# An antibody Fv against an Amycolatopsis STAS domain

This site posed a mixed chemical problem: greasy helical surface lay among charged side chains, and a binder had to cover the former without burying the latter unpaired. The target was a STAS domain-containing protein from an unclassified Amycolatopsis.

Target sequence: MARSFKNIDTSGRSSLAVETRHPRPGQALVMVGGEVDLATAPRLADEVNALCRTPHHSVVVDLSGVNFLSVRGIAVLLSLQRHCREASTELSLIFSPAVRRILERLDSSEFFATSELLRPAPMRTGPSCRA

Starting Fv: VH: QVQLQESGAELVRPGASVKLSCKASGYTITDYTINWVKQRPGQGLEWIGNINPKDGDTNYNQKFKDKATLTVDKSSNTAYIQLSSPTSEDSAVYYCTRGLVFNIYWGQGTTLTVSA VL: DIQLTQSPALMSASPGEKVTMTCSASSSADVIYWYQQKPRSSPKPWIYLTDNLASGVPARFSGSGSGTSYSLTISSMEAEDAATYYCQQFGPYPITFGGGTKLELK

Backbone model:
């Protein structure tokens, strides 16, 4: 997948867009676009940490608009996965083709296999058991 | 279980090229990146470089780019480091390691001694 | 290249004492890994991605930090914790290691 999503800032700086919606009580949808790199990963971490301060039944992180993910970005996703497991929150991750390739090149794909959705899914109305 | 079995200790004379091996077991070597790390006696660790076994893509520490050549033999599940023109400064323990982010494993190390 | 400086180079602790050692980066690192090495043994993965314990690592260990400043903490020293600890960064290449902190039992 080429970088087909519009960057917010093309002046030679990395750009990141993060939007969090709450379609229903207890549900969060985090939409991420652009590059999660050394300069921008702290912003993603701040959004994730803020999200984790309130209880949720389910969280969807939609990375389909992300064209680069640094190791710090992977660490943020792992921290979120750990938090969700401890809080009994259902986590769903949607990867772009670029992110999927990065995870493969970093020997990391299997760590997220239980949370990965292969296609976007609508937000659910409550917790569910994943099979 | 995952293991990285490195070749036995080597004693070489200066200038005699040497090739050290790292045989992977418990997994298919193409599934993970292989790194090589040098440790001189009583000193810290230096990353030499790595190789992606799927396509042979390599990254080298600039200090070692003219010293070390990294290869993989997929059929024997074995990674190699070849050291050119060894000197006494190349005397060290050489480790192979597997992984970059997750599931990192270390071999037991191979001691190389370059006799003066 | 990102240079990692570990402090202190040598330290001692009695059983039960809290231990903190640091790893400072010359410029912002992406993440930090920690390894434990005992004499005549290979380094063992100890902490990965800054704050995640490797399999089998006791819960008394923790990692923290961001940017240029990272630390490894042992909440209560035990005799088996005496070792040399190395930090490592990855991102960007080249991968680099700190010079190590040798922790001795007092």

Nothing was measured in the lab; every structure and outcome was computed. Each trial mutated the template, meaning the best design so far. Numbering runs sequentially along each chain, and residues without a heavy-chain or light-chain label belong to the target.

At the start, the light chain lay along the helix bearing V71 and R72. The heavy chain met R105, D107 and E110, and heavy-chain F102 rested among I74, L78, S108, F111 and F112.

## The light-chain face and its flanks

Trial 1 examined light-chain Y33R and D51E. Predicted binding was greatly diminished. The original residues, in CDR-L1 and CDR-L2, had only grazed V71 and R82 respectively, and the variant could not be placed reliably. A new charge near nonpolar V71 may have been costly, but such faint contacts did not settle the cause.

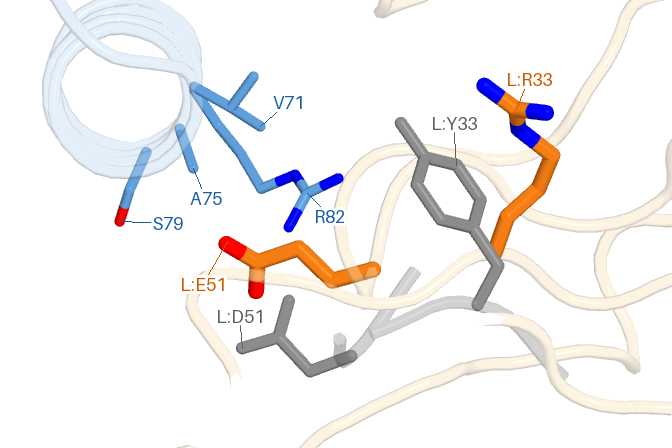
Light-chain Y33R and D51E near target V71, A75 and R82, with old side chains gray, new ones orange and target residues blue. Only one of the repeated predictions is pictured each time, with dashes for its possible hydrogen bonds; the description keeps to bonds found in a majority of the models.

In trial 2, heavy-chain Y32I with light-chain F90L raised predicted binding. The CDR-H1 isoleucine still lay against D107 but lacked the hydroxyl that had bonded to E110. The CDR-L3 leucine kept V71 and let go of L106. Heavy-chain T33 also lost a hydrogen bond to D107, and heavy-chain L100 its packing on L106. These losses did not explain the gain, but the pair became the template.

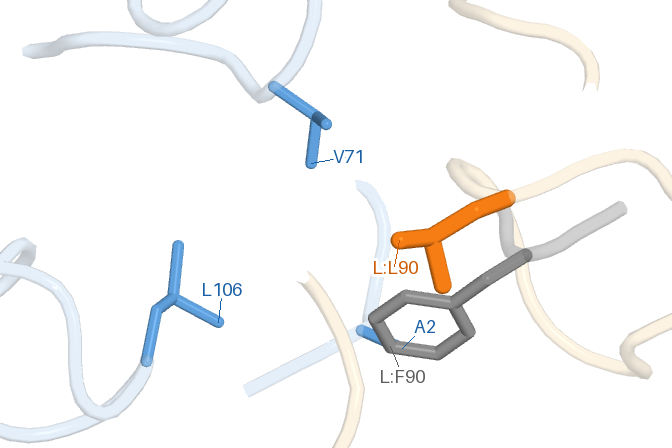
Light-chain F90L with target V71 and L106.

Trial 3 set heavy-chain D57A plus light-chain A29K and G91R against the template: much weaker, by prediction. Only light-chain A29 had held a steady contact, a backbone hydrogen bond to R72, and no dependable binding mode remained. A lysine so near that arginine may have been repelled, though it was not tested alone.

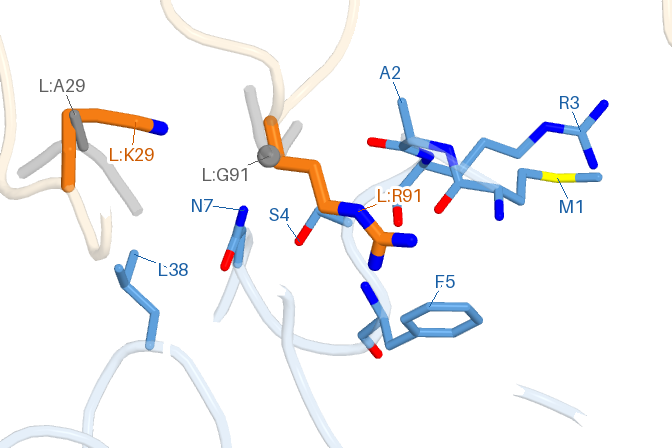
Light-chain A29K and G91R, overlaid on the earlier pose, near target F5, N7 and L38.

## The heavy-chain loops and the R105–F112 stretch

The bottom line on trial 4, heavy-chain T58I and F102R, was far poorer predicted binding. The CDR-H2 position made no steady contact before or after. In CDR-H3, the phenylalanine had nestled against I74, L78, S108 and F111, whereas arginine kept only F111. Heavy-chain L100 regained L106, while heavy-chain N103 lost F111. Replacing a ring with a charge in this largely nonpolar patch was the likelier cause.

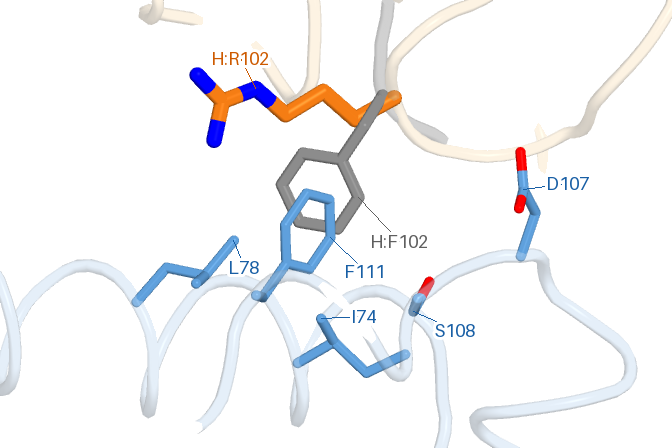
Heavy-chain F102R among target I74, L78, S108 and F111.

Heavy-chain N52Y and light-chain P92M, in trial 5, were expected to raise affinity. Neither original residue had engaged the target steadily. The CDR-H2 tyrosine now lay against R105, as aromatic rings often do with arginine, and the flexible CDR-L3 methionine reached I8. Heavy-chain K54 also gained a salt bridge to E104, heavy-chain L100 a backbone hydrogen bond to D107, and light-chain L90 packing on F5. Both mutations were carried forward, their separate shares unknown.

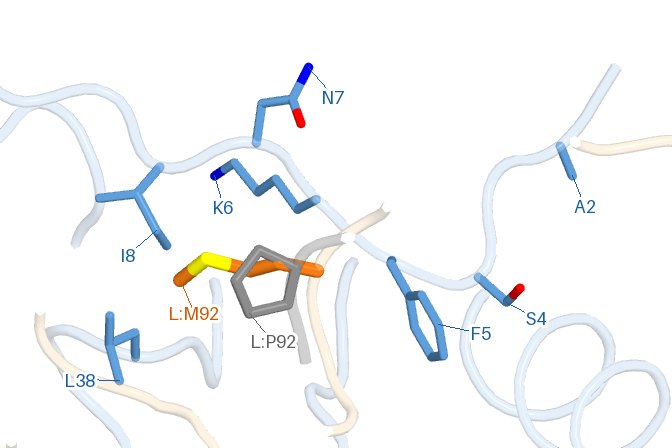
Light-chain P92M beside target F5, N7 and I8.

Trial 6's variant, heavy-chain I32Y, T33S and V101T, was predicted to bind more tightly than the template. The restored tyrosine recovered the hydrogen bond to E110. The serine bonded to D107 through backbone and side chain, where threonine had merely brushed R105. In CDR-H3, valine's packing on L106 gave way to hydrogen bonds from the similarly shaped threonine to the L106 backbone and S108. Heavy-chain Y52 gained a bond to the R105 backbone, while light-chain M92 left I8. Hydroxyls seemed to suit this polar stretch, and all three mutations entered the template.

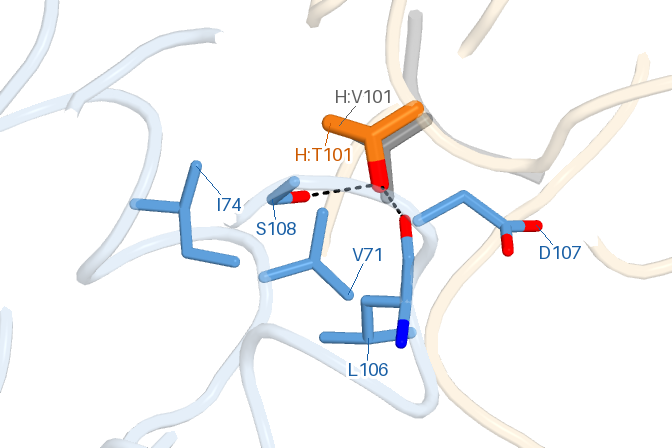
Heavy-chain V101T with target L106, D107 and S108.

Trial 7 examined heavy-chain Y52R and L100W. Modelled binding was sharply diminished. The tyrosine had packed against R105 and bonded to its backbone; the leucine had covered L106 while its own backbone bonded to D107. The variant had no trustworthy placement. Arginine facing arginine, or an oversized tryptophan, could each have been responsible.

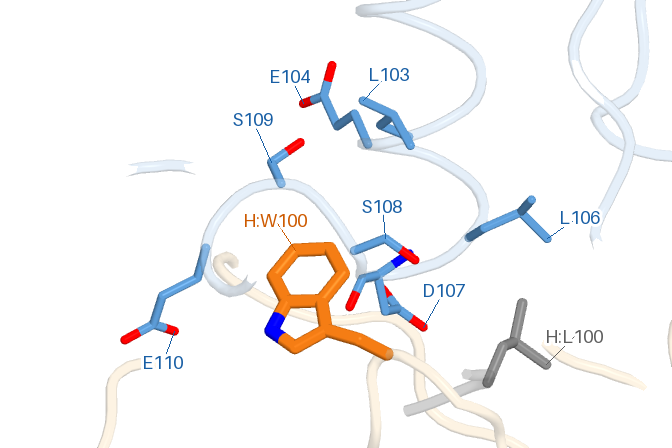
Heavy-chain L100W, overlaid on the earlier pose, near target L106, D107 and S108.

## Around R72, R82 and R105

In trial 8, light-chain N52F with Y93L lowered predicted binding substantially. The CDR-L2 phenylalanine traded asparagine's hydrogen bond to R82 for packing on L78, while the CDR-L3 leucine kept F5 and added R3. The Fv shifted: light-chain D30 gained a hydrogen bond to S70, but heavy-chain F102 lost I74, S108 and F112. The new contacts apparently could not make up for unseating that ring.

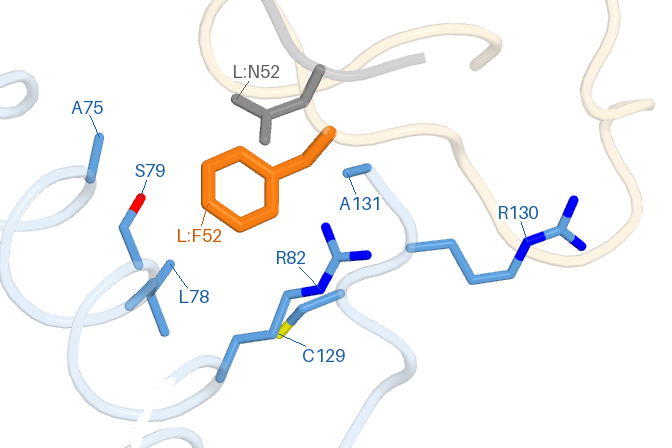
Light-chain N52F near target A75, L78 and R82.

Trial 9 compared heavy-chain D55E and D57E plus light-chain D30T with the template: far weaker in the prediction. Both CDR-H2 aspartates had by then formed salt bridges with R105. The CDR-L1 aspartate had fitted against L38, V71 and R72, bonding to the backbone of V71 and R72 as an aspartate can at the start of a helix. No reliable complex emerged. Threonine may have capped that helix poorly, or the glutamates may have been too long despite keeping the charge.

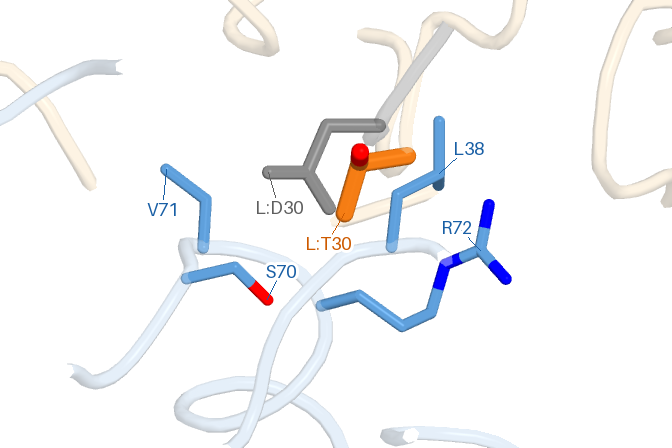
Light-chain D30T, overlaid on the earlier pose, by target L38, S70, V71 and R72.

For trial 10, heavy-chain Y32G, S33G and D57R, the bottom line was much poorer computed binding. The glycines removed the side chains that had bonded to E110 and D107, and the arginine put a positive charge where aspartate had paired with R105. The variant's position was left uncertain, plausibly through both lost bonds and repulsion.

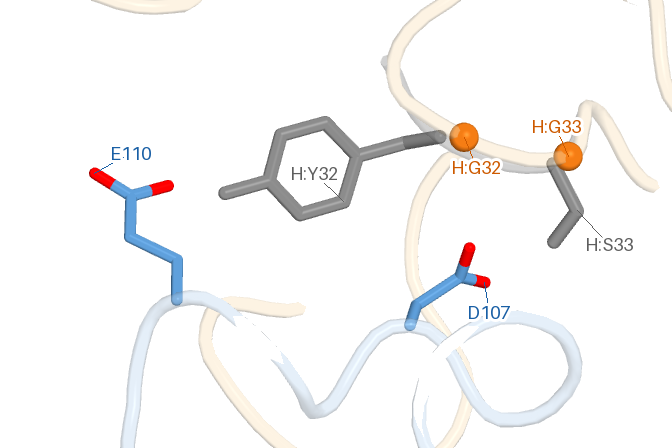
Heavy-chain Y32G and S33G, overlaid on the earlier pose, opposite target D107 and E110.

Light-chain S28K and N52S, in trial 11, were expected to lower affinity. In CDR-L1, lysine only skimmed L38, as serine had. In CDR-L2, the shorter serine lost asparagine's hydrogen bond to R82. Heavy-chain F102 also slipped off F112, and light-chain D30 stopped packing against R72. Together with trial 8, this suggested that the R82 bond helped keep the Fv seated, although neither trial isolated it.

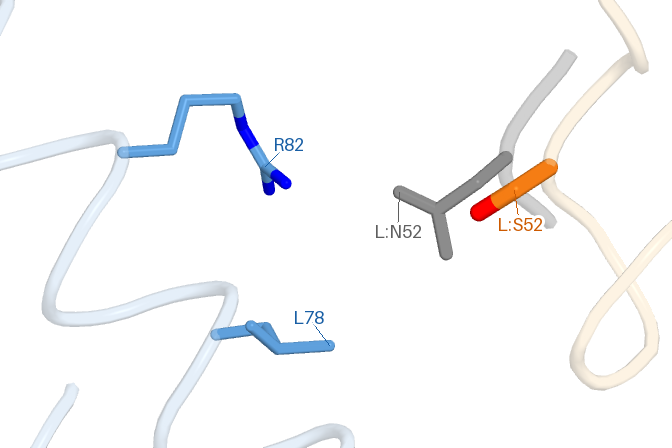
Light-chain N52S with target L78 and R82.

## The CDR3 loops and their neighbours

Trial 12's variant, heavy-chain G99N and F102L with light-chain G91S, was predicted to bind far less tightly than the template. The heavy-chain glycine had sat lightly against D107, and the light-chain glycine against F5, K6 and V71. The phenylalanine had spanned I74, S108, F111 and F112. No convincing arrangement was found. Leucine may have underfilled the patch, or the glycine sites may have lacked room for side chains.

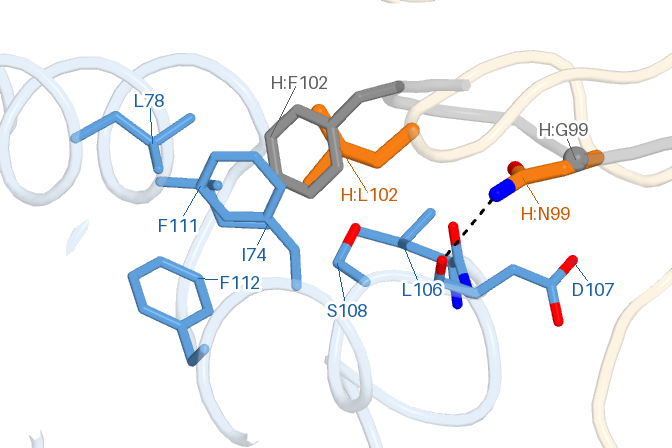
Heavy-chain F102L and G99N near target I74, D107, F111 and F112.

Trial 13 examined heavy-chain Y32R and S33T. Predicted binding was strongly diminished. The arginine still packed on D107 and replaced the hydrogen bond to E110 with a salt bridge, while threonine kept serine's bonds to D107. Farther away, heavy-chain Y52 lost its bond to the R105 backbone, and light-chain D30 its backbone bond to R72. The local contacts did not explain so large a drop.

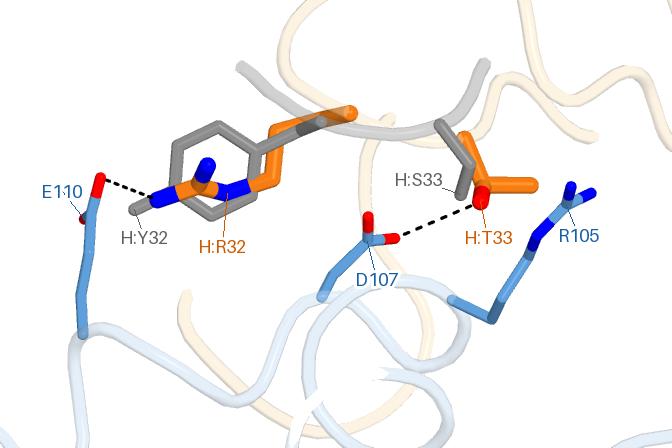
Heavy-chain Y32R and S33T with target R105, D107 and E110.

In trial 14, heavy-chain T101I with light-chain L90N lowered predicted binding steeply. Isoleucine removed the hydroxyl that had bonded to the L106 backbone and S108, and asparagine put a polar amide where leucine had touched F5 and V71. The variant could not be confidently positioned; either mismatch in polarity might have contributed.

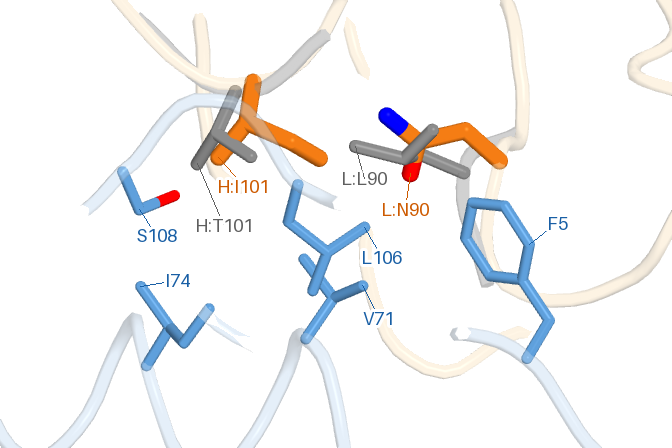
Heavy-chain T101I and light-chain L90N, overlaid on the earlier pose, near target F5, V71, L106 and S108.

Trial 15 weighed heavy-chain D55T plus light-chain Y48F and Y93R against the template: much weaker, as modelled. The aspartate had paired with R105, framework light-chain Y48 had only just reached L78 and R82, and light-chain Y93 had rested on F5. No credible binding mode remained. Losing the salt bridge or the ring against F5 seemed likelier to matter than losing the framework hydroxyl.

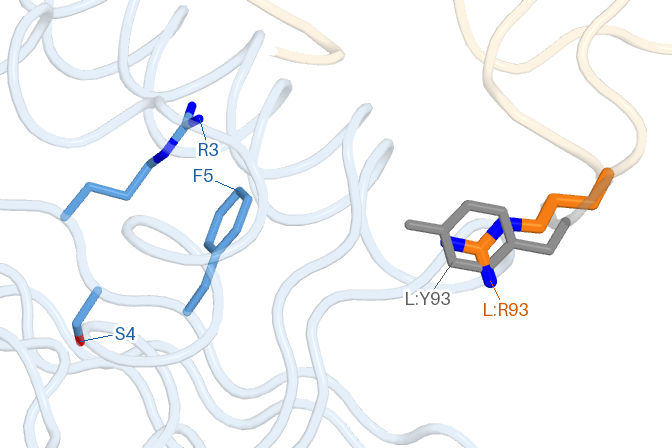
Light-chain Y93R near target R3, S4 and F5.

## The whole interface

The best design came from trial 6. It carried heavy-chain T33S, N52Y and V101T and light-chain F90L and P92M, with heavy-chain Y32 restored. Its interface was confidently modelled, and its predicted binding far exceeded the starting design's.

Final Fv: VH: QVQLQESGAELVRPGASVKLSCKASGYTITDYSINWVKQRPGQGLEWIGNIYPKDGDTNYNQKFKDKATLTVDKSSNTAYIQLSSPTSEDSAVYYCTRGLTFNIYWGQGTTLTVSA VL: DIQLTQSPALMSASPGEKVTMTCSASSSADVIYWYQQKPRSSPKPWIYLTDNLASGVPARFSGSGSGTSYSLTISSMEAEDAATYYCQQLGMYPITFGGGTKLELK

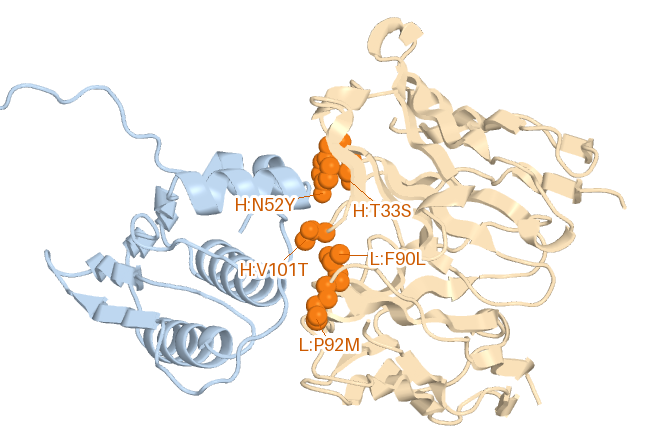
The final complex, with the target pale blue, the binder pale orange and side chains that differ from the start as orange spheres.

Because mutations came in groups, preferences at single positions remained inferences. On the heavy chain, the predictions favored an aromatic ring at F102 for the I74, F111 and F112 patch, and leucine at L100 against L106. They favored hydroxyls at heavy-chain Y32, S33 and T101 for E110, D107 and S108. R105 was best met by heavy-chain Y52 and the short acids D55 and D57, with heavy-chain K54 opposite E104.

On the light chain, they favored aspartate at D30 against the V71–R72 backbone, an amide at N52 for R82, and hydrophobic or aromatic side chains at L90, M92 and Y93 against V71, F5 and N7.

The predictions argued against charge in the nonpolar patch, positive residues facing the target's arginines, and trading hydrogen-bonding side chains for greasy ones in the finished interface. Every variant that introduced an arginine was predicted to bind far worse, even the one that gained a salt bridge.